User: The target is a CinA domain protein from Synergistota, possibly one domain of a longer chain, and the binder is a 78-residue minibinder.

Target sequence: MIDLFPADIKDLSLRLKELCLDGKVKIALAESCTGGLIGGAVTEIAGSSAYFQGTAGTYSNEAKEKILSVSPEVIAKHGAVSSECAEAMAEGALKLYEANMVISVTGVAGPDGGSEEKPVGTVWFGIAGTGRSPSSFRKNFSGERSTIRMKTVRVALETLISGLGGALV

Starting binder: NAYDNHSPRDRATLDRLMALFQRLFGGMPDVMEFLRRQVEDDDDIENLKSIFRMVFKFFSPQVGAKDSDAAELERIAQ

In silico complex, binder last:
């Protein structure tokens, strides 16, 4: 048997299932730097199709625009790794998947692509929910590419759990 | 524990934010656990402020937060 994810990530995905089923909530994801890994962690749990609508793997700027309706002006003005882009990605996925809550992630996993303003390890998280204003926050993760990506998965799942545990009817 | 890496002033800010959020969101244990974990893991005070602002913006309708609570948040986080 091969474990695709660490035990702590699987535990988070199980907690997410409990909250989604209890609240009758549909979730979706918008992923860039994680490449679909958050959706992988969610779908590792049997029965996730009952509450998980899907993940949009919008790795390129063009994919963000075409799939999630992120305006080209947002990306031109703020960059893809920004609060504005993360919020637009989350809102786009909320509409696309007809979900109740969405987490989006966009960041610099490295080893290349960092800048002084957005060094390697910078990740913006966007949050969107039915009837709520979008919101976002930033993390600066340390470590290699795989570590940054896995820390992003962990925080995304924790954020969803906090959103569902506290907010949805 | 990244909390210990913050300056004494920033630790005081975080303590005041946690106290405010315990008062507002203490009935939402998953929210409070998330915040506690972020404070323990993040040594960047501005990232932590953004997280507290996100939680407030997203969850304040749930707890009936008032304009005075929003003002308190920004006074502490300045």
């Amino acid at each position: 048997m091969i474990d695709l994810f660490p035990a702590d990530i699987k535990d988070l995905s199980l907690r997410l299932k409990e909250l989604c089923l209890d609240g009758k909530v549909k979730i979706a994801l918008a992923e860039s730097c994680t490449g679909g890994l958050i959706g992988g962690a969610v779908t590792e749990i049997a029965g996730s199709s009952a509450y998980f609508q899907g993940t949009a793997g919008t790795y390129s700027n063009e994919a963000k625009e075409k799939i999630l309706s992120v305006s080209p002006e947002v990306i031109a003005k703020h960059g893809a790794v920004s609060s504005e882009c993360a919020e637009a990605m989350a809102e786009g996925a909320l509409k696309l998947y007809e979900a109740n809550m969405v987490i989006s992630v966009t960041g610099v996993a490295g080893p290349d692509g960092g800048s002084e303003e957005k060094p390697v390890g910078t990740v913006w998280f966007g949050i969107a929910g039915t009837g709520r204003s979008p919101s976002s926050f930033r993390k600066n993760f340390s470590g290699e590419r795989s570590t940054i990506r896995m820390k992003t998965v962990r925080v995304a799942l924790e954020t969803l759990i906090s959103g569902l545990g506290g907010a949805l009817v | 524990n990244a909390y210990d890496n913050h300056s004494p002033r920033d630790r005081a800010t975080l303590d005041r934010l946690m106290a405010l959020f315990q008062r507002l969101f203490g009935g939402m244990p998953d929210v409070m656990e998330f915040l506690r974990r972020q404070v323990e893991d993040d040594d960047d005070i501005e990232n932590l402020k953004s997280i507290f602002r996100m939680v407030f913006k997203f969850f304040s309708p749930q707890v009936g937060a008032k304009d005075s609570d929003a003002a308190e948040l920004e006074r502490i986080a300045q």

Where does the binder sit?

Advisor: Its second and third helices cover a site formed by the target's strands around I127 and S135 to N140, the loop carrying R132, and the helix running through E158 and S162. All structures and binding effects here come from computation rather than experiment. Each round is compared with the parent, the best design so far.

User: What does N47→W do?

Advisor: The binder's N47, in helix 3, hydrogen-bonds to the target's R138 and N140 and rests against R138 and K139. The mutant is expected to be a far weaker binder. It has no reliable modelled placement, so the cause is uncertain, but the indole may be too bulky for this polar spot.

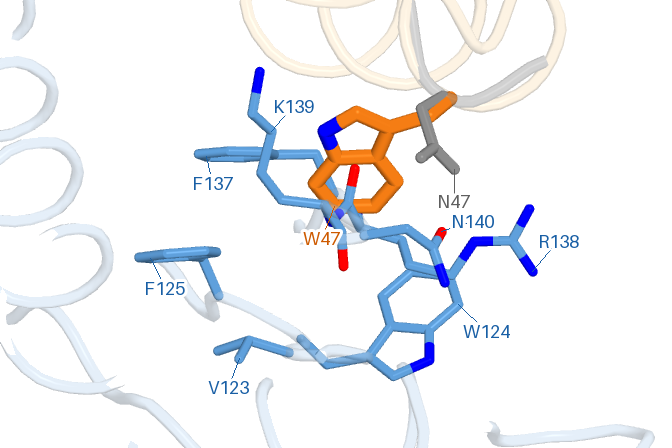
N47→W is overlaid on the parent's pose, with the old side chain gray, the new one orange, and target residues including R138, K139 and N140 blue. The close-ups each come from a single predicted structure, whose polar contacts are dashed; the text counts only contacts that most of the models share.

User: And M54→Q?

Advisor: M54, also in binder helix 3, lies across the target's I127, S135, S136 and F137. Glutamine underperforms in silico. It hydrogen-bonds to S135 and the S136 backbone but leaves I127 and F137, and the binder's S50 loses its hold on the strand. The polar bonds probably cannot repay the lost nonpolar packing.

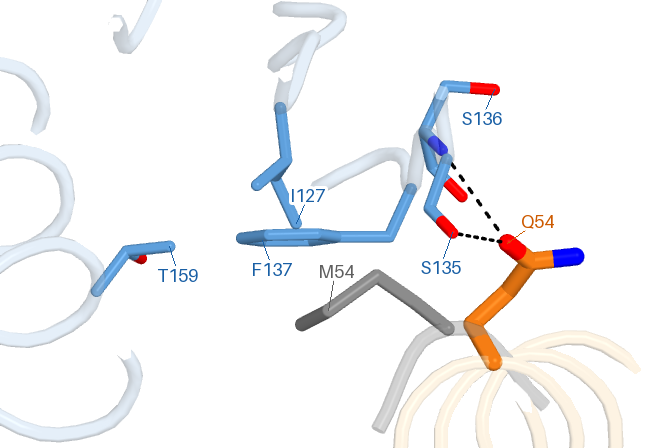
M54→Q is shown with the target's I127, S135, S136 and F137.

User: How about F34→R?

Advisor: From binder helix 2, F34 leans on the target helix at E158, T159 and S162. Arginine is predicted to destabilize the complex severely. No dependable pose emerges, which suggests that a possible charge pair with E158 is no substitute for the ring.

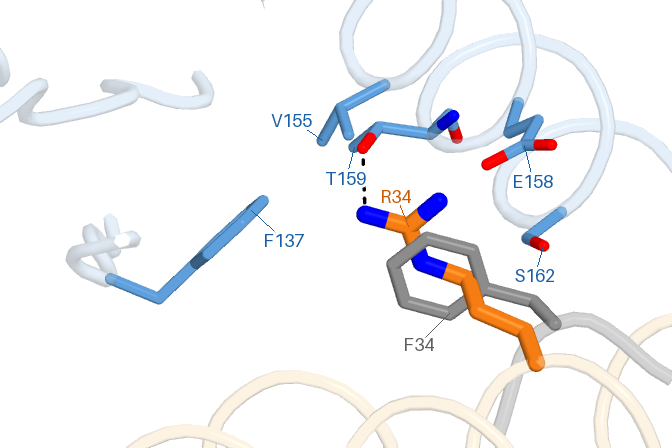
F34→R appears beside the target's E158, T159 and S162.

User: What happens with F58→E?

Advisor: F58, in binder helix 3, nestles among the target's M101, I127, A128, G129 and R132, and its backbone hydrogen-bonds to R132. The mutation is computed to be unfavorable. Glutamate forms a salt bridge with R132 and a hydrogen bond to S135, but gives up the ring's packing, which is likely worth more.

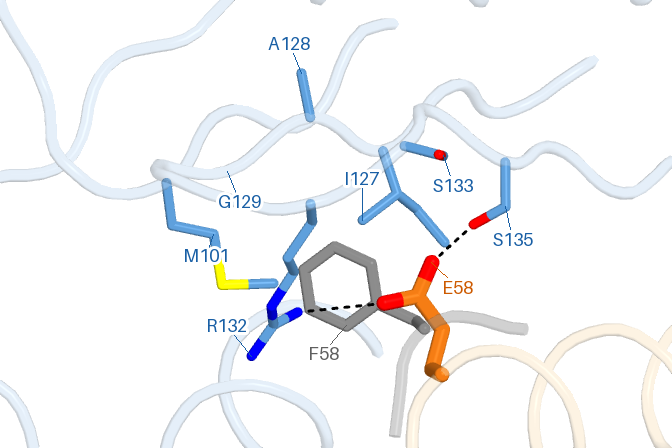
F58→E is drawn among the target's M101, I127, R132 and S135.

User: What about D42→M?

Advisor: D42, in the loop between binder helices 2 and 3, makes a salt bridge with the target's K139. The variant is inferior by the score. Methionine still touches K139, but contact alone apparently does less than pairing with its charge.

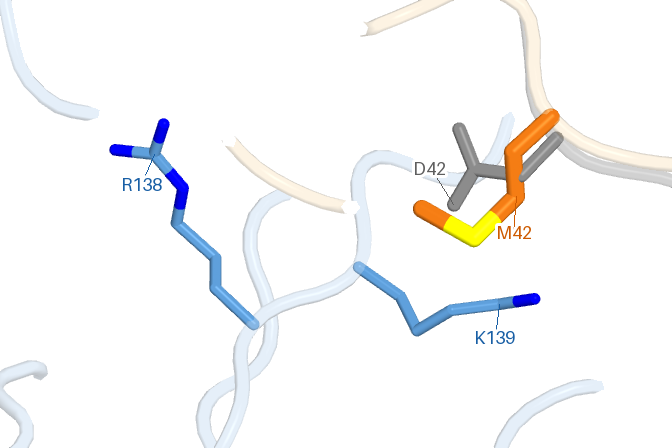
D42→M is shown near the target's R138 and K139.

User: How does N47→R fare?

Advisor: The parent still has asparagine bonding to the target's R138 and N140. Arginine underperforms badly in silico, and the binder cannot be placed with confidence. Repulsion from the target's R138 and K139 may contribute, though excess size would account for both this and tryptophan.

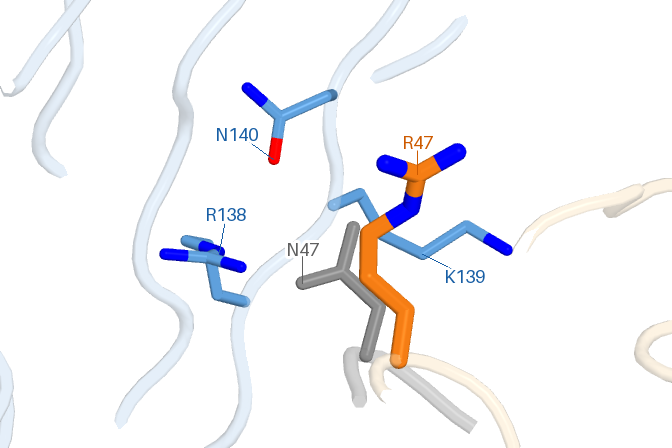
N47→R appears with the target's R138, K139 and N140.

User: And Q62→D?

Advisor: Q62, in binder helix 3, hydrogen-bonds to the target's R132 and the backbone of G166 and A167, and rests on A167. The mutant is expected to be a stronger binder and becomes the parent. Aspartate trades those contacts for a salt bridge with R132, probably a gain because it complements the arginine while the binder's F58 ring stays in place.

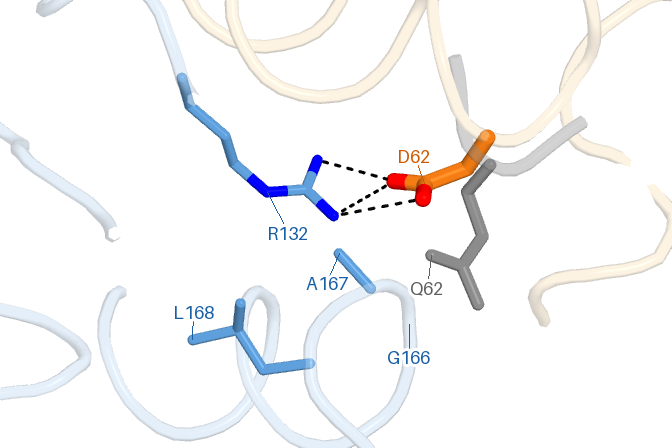
Q62→D is drawn with the target's R132, G166 and A167.

User: What does F58→Y do?

Advisor: In this parent, the binder's F58 contacts the target's I127, A128, G129 and R132. Tyrosine is about level by the score, so phenylalanine stays. The new ring keeps those contacts and the backbone bond to R132, and also reaches the target's M101. The hydroxyl seems tolerated without adding much.

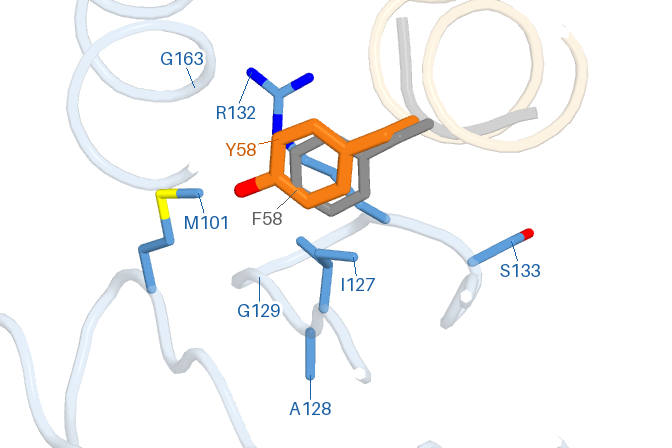
F58→Y is shown among the target's M101, I127, A128, G129 and R132.

User: And F58→T?

Advisor: This replaces the same ring, over the target's I127 to G129, with a short, branched side chain. It is computed to be highly unfavorable. Threonine keeps the backbone bond to the target's R132 and hydrogen-bonds to S135, but is presumably too small to cover the surface under the ring.

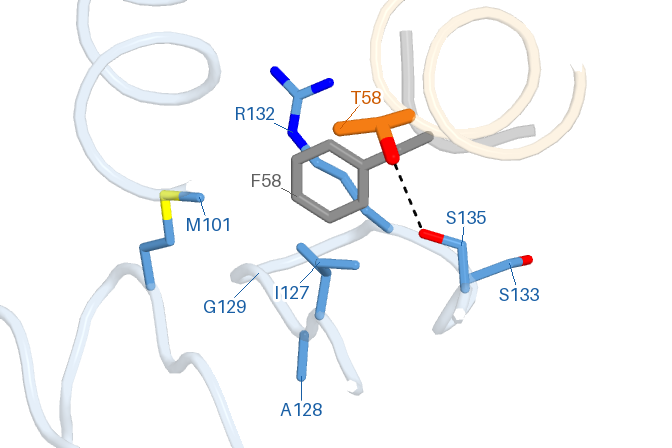
F58→T appears with the target's I127, R132 and S135.

User: What comes of K57→T?

Advisor: In the current parent, K57 of helix 3 forms a salt bridge with the target's E87, hydrogen-bonds to the P134 backbone and lies along S135. Threonine is predicted to destabilize the complex. It only grazes S135, and the binder's N47 and S50 lose strand contacts. Despite some gains elsewhere, losing lysine's reach and charge is the likely cost.

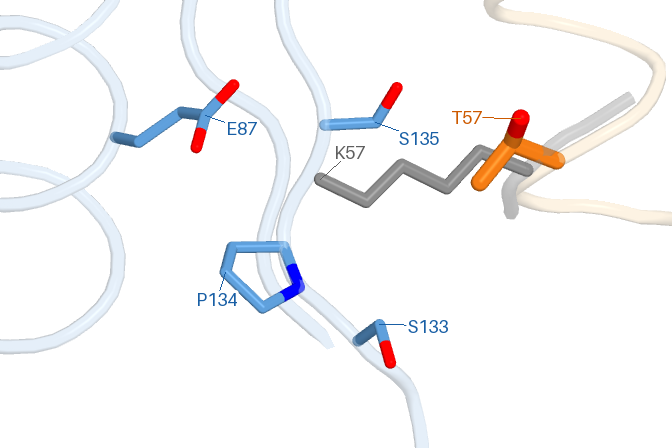
K57→T is drawn near the target's E87, P134 and S135.

User: How about F58→I?

Advisor: The binder's ring spans the target's I127, A128, G129 and R132. With isoleucine, the design is far inferior by the score. It touches the target's I127 and S135 and keeps the backbone bond, but misses A128 and G129. Hydrophobicity alone seems insufficient where a broad, flat ring fits.

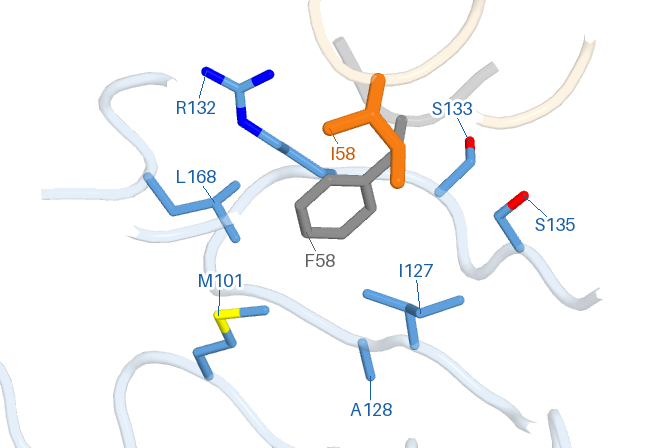
F58→I is shown with the target's I127, A128, R132 and S135.

User: What does M54→Q do in the parent carrying D62?

Advisor: The binder's methionine still covers the target's I127 and S135 to F137. This time the mutant is expected to be a much weaker binder. Glutamine touches and hydrogen-bonds to S135 and S136, again abandoning I127 and F137 and loosening the binder's S50. The same explanation probably applies, though the contacts do not explain the larger penalty.

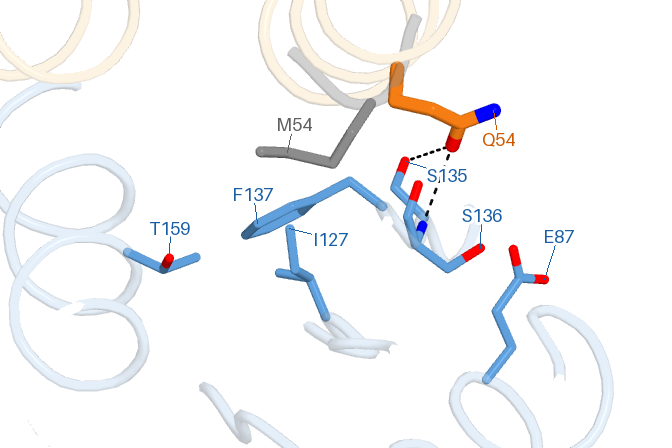
M54→Q appears beside the target's I127 and S135 to F137.

User: And K57→L?

Advisor: The binder's lysine links the target's E87, P134 and S135. Leucine underperforms by a wide margin in silico. It keeps contact with S135 but makes neither polar bond, and the binder's N47 loses its bond to the target's N140. Threonine shares these losses, pointing to a need for the charged tip, but why leucine costs more is unclear.

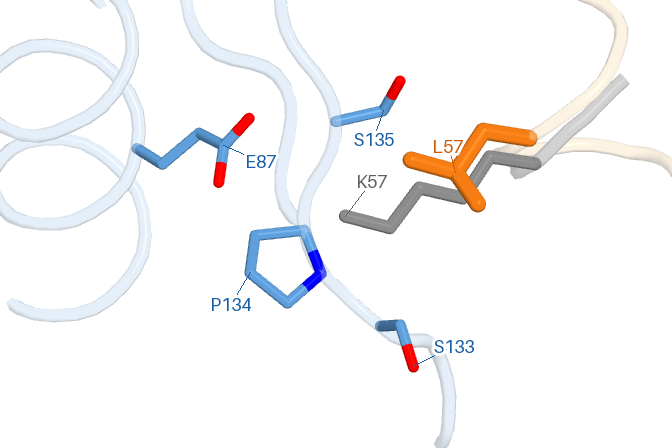
K57→L is drawn with the target's E87, P134 and S135.

User: What happens with D30→L?

Advisor: D30, in binder helix 2, forms a salt bridge with the target's R15 and sits against G165. Leucine is predicted to stabilize the complex and is carried forward. It keeps G165 and adds the target's L19, while the binder's E33 takes over the bridge to R15. The design thus seems to gain nonpolar contact without sacrificing a charge pair.

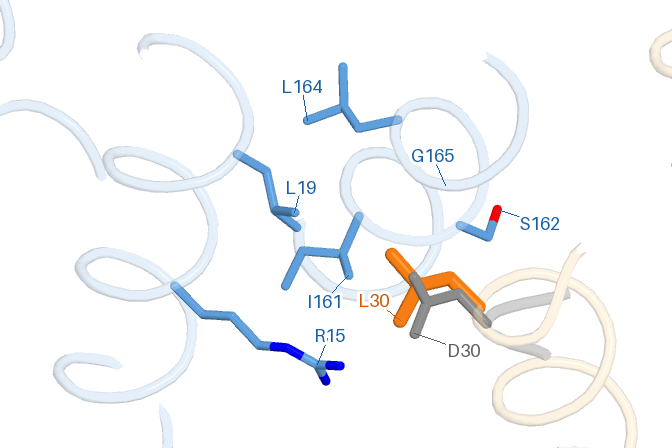
D30→L is shown near the target's R15, L19 and G165.

User: How does M54→T fare?

Advisor: The binder's M54 reaches the target's I127 as well as S135 to F137. The mutation is computed to be unfavorable. Threonine retains S135 to F137 and hydrogen-bonds to the S136 backbone, but I127 is probably beyond its reach, and the binder's S50 again loses its strand contacts.

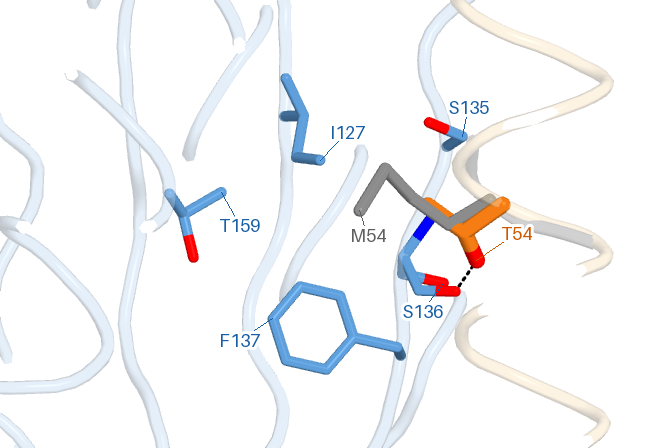
M54→T appears with the target's I127, S135, S136 and F137.

User: And M54→I?

Advisor: This swaps the methionine on that same target patch for a branched hydrophobic residue. The variant is markedly inferior by the score. Isoleucine touches only the target's F137, and the binder's S50 lets go too. Every replacement tried here loses the target's I127, suggesting that methionine's long, flexible, nonpolar chain is what fits.

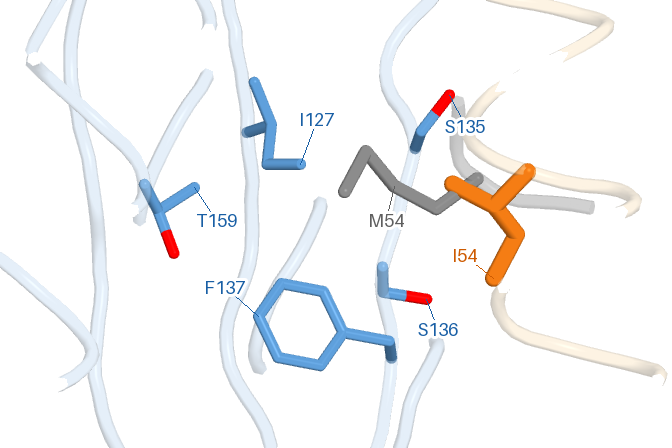
M54→I is drawn against the target's I127 and S135 to F137.

User: What about I51→T?

Advisor: I51, in binder helix 3, rests on the target's F137. Threonine outperforms it in silico and joins the parent. It only brushes the target's F137 and K139, while the binder's N47 exchanges its earlier hydrogen bonds for one to the target's N140 backbone. The binder's R37 and D41 also come near like charges, the target's R15 and E158 respectively. These contacts do not readily explain the gain.

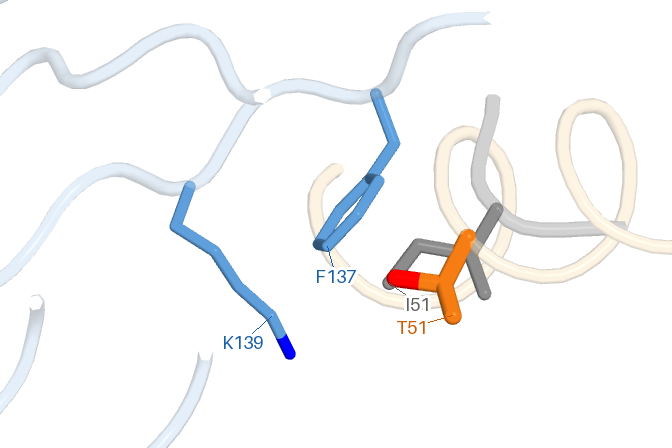
I51→T is shown beside the target's F137 and K139.

User: And R37→D?

Advisor: R37, in binder helix 2, forms a salt bridge with the target's E158 but lies close to its R15. Predicted binding is essentially unchanged, so the parent keeps arginine. Aspartate makes no consistent target contact, and losing an attraction may roughly cancel losing a repulsion.

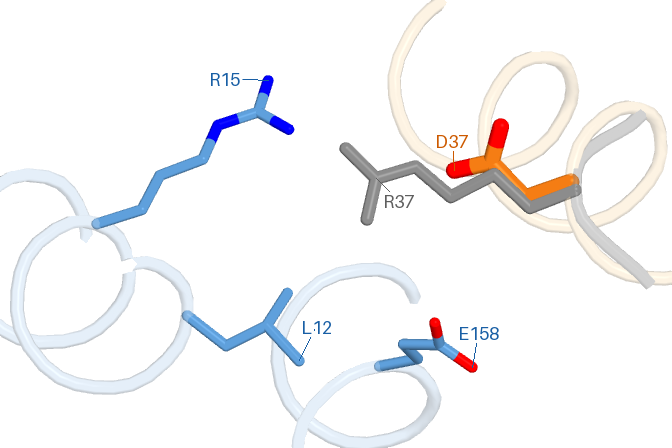
R37→D appears with the target's L12, R15 and E158.

User: Which design ranks best overall?

Advisor: The one carrying D30→L + I51→T + Q62→D. It is expected to be a far stronger binder than the start, and its interface is modelled with confidence.

Final binder: NAYDNHSPRDRATLDRLMALFQRLFGGMPLVMEFLRRQVEDDDDIENLKSTFRMVFKFFSPDVGAKDSDAAELERIAQ

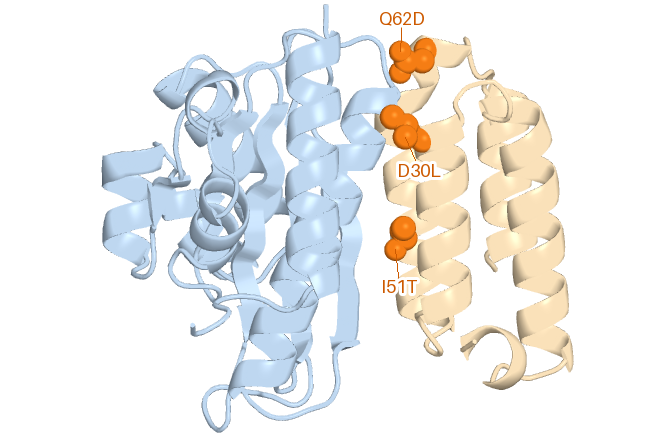
The final complex shows the target in pale blue and the binder in pale orange, with the side chains of D30→L + I51→T + Q62→D as orange spheres.

User: What does this target want from a binder?

Advisor: The predictions favor a nonpolar center with particular shapes: F34 against the target helix, a flexible methionine at 54 reaching the target's I127, and an aromatic ring, F or Y, at 58 over the target's I127 to G129.

Around it they favor complementary charges, with binder D42 facing target K139, binder K57 facing target E87, and binder D62 facing target R132. Leucine suits position 30, where the binder's E33 can take over the target's R15. Compact polar residues are preferred at 47 and 51, though the reason at 51 is unclear, and position 37 accepts either charge tried.

They disfavor bulky residues at 47, arginine at 34, polar or branched replacements at 54, nonaromatic residues at 58, and removing the charge at 42 or 57. In the center, added hydrogen bonds are not predicted to make up for lost packing.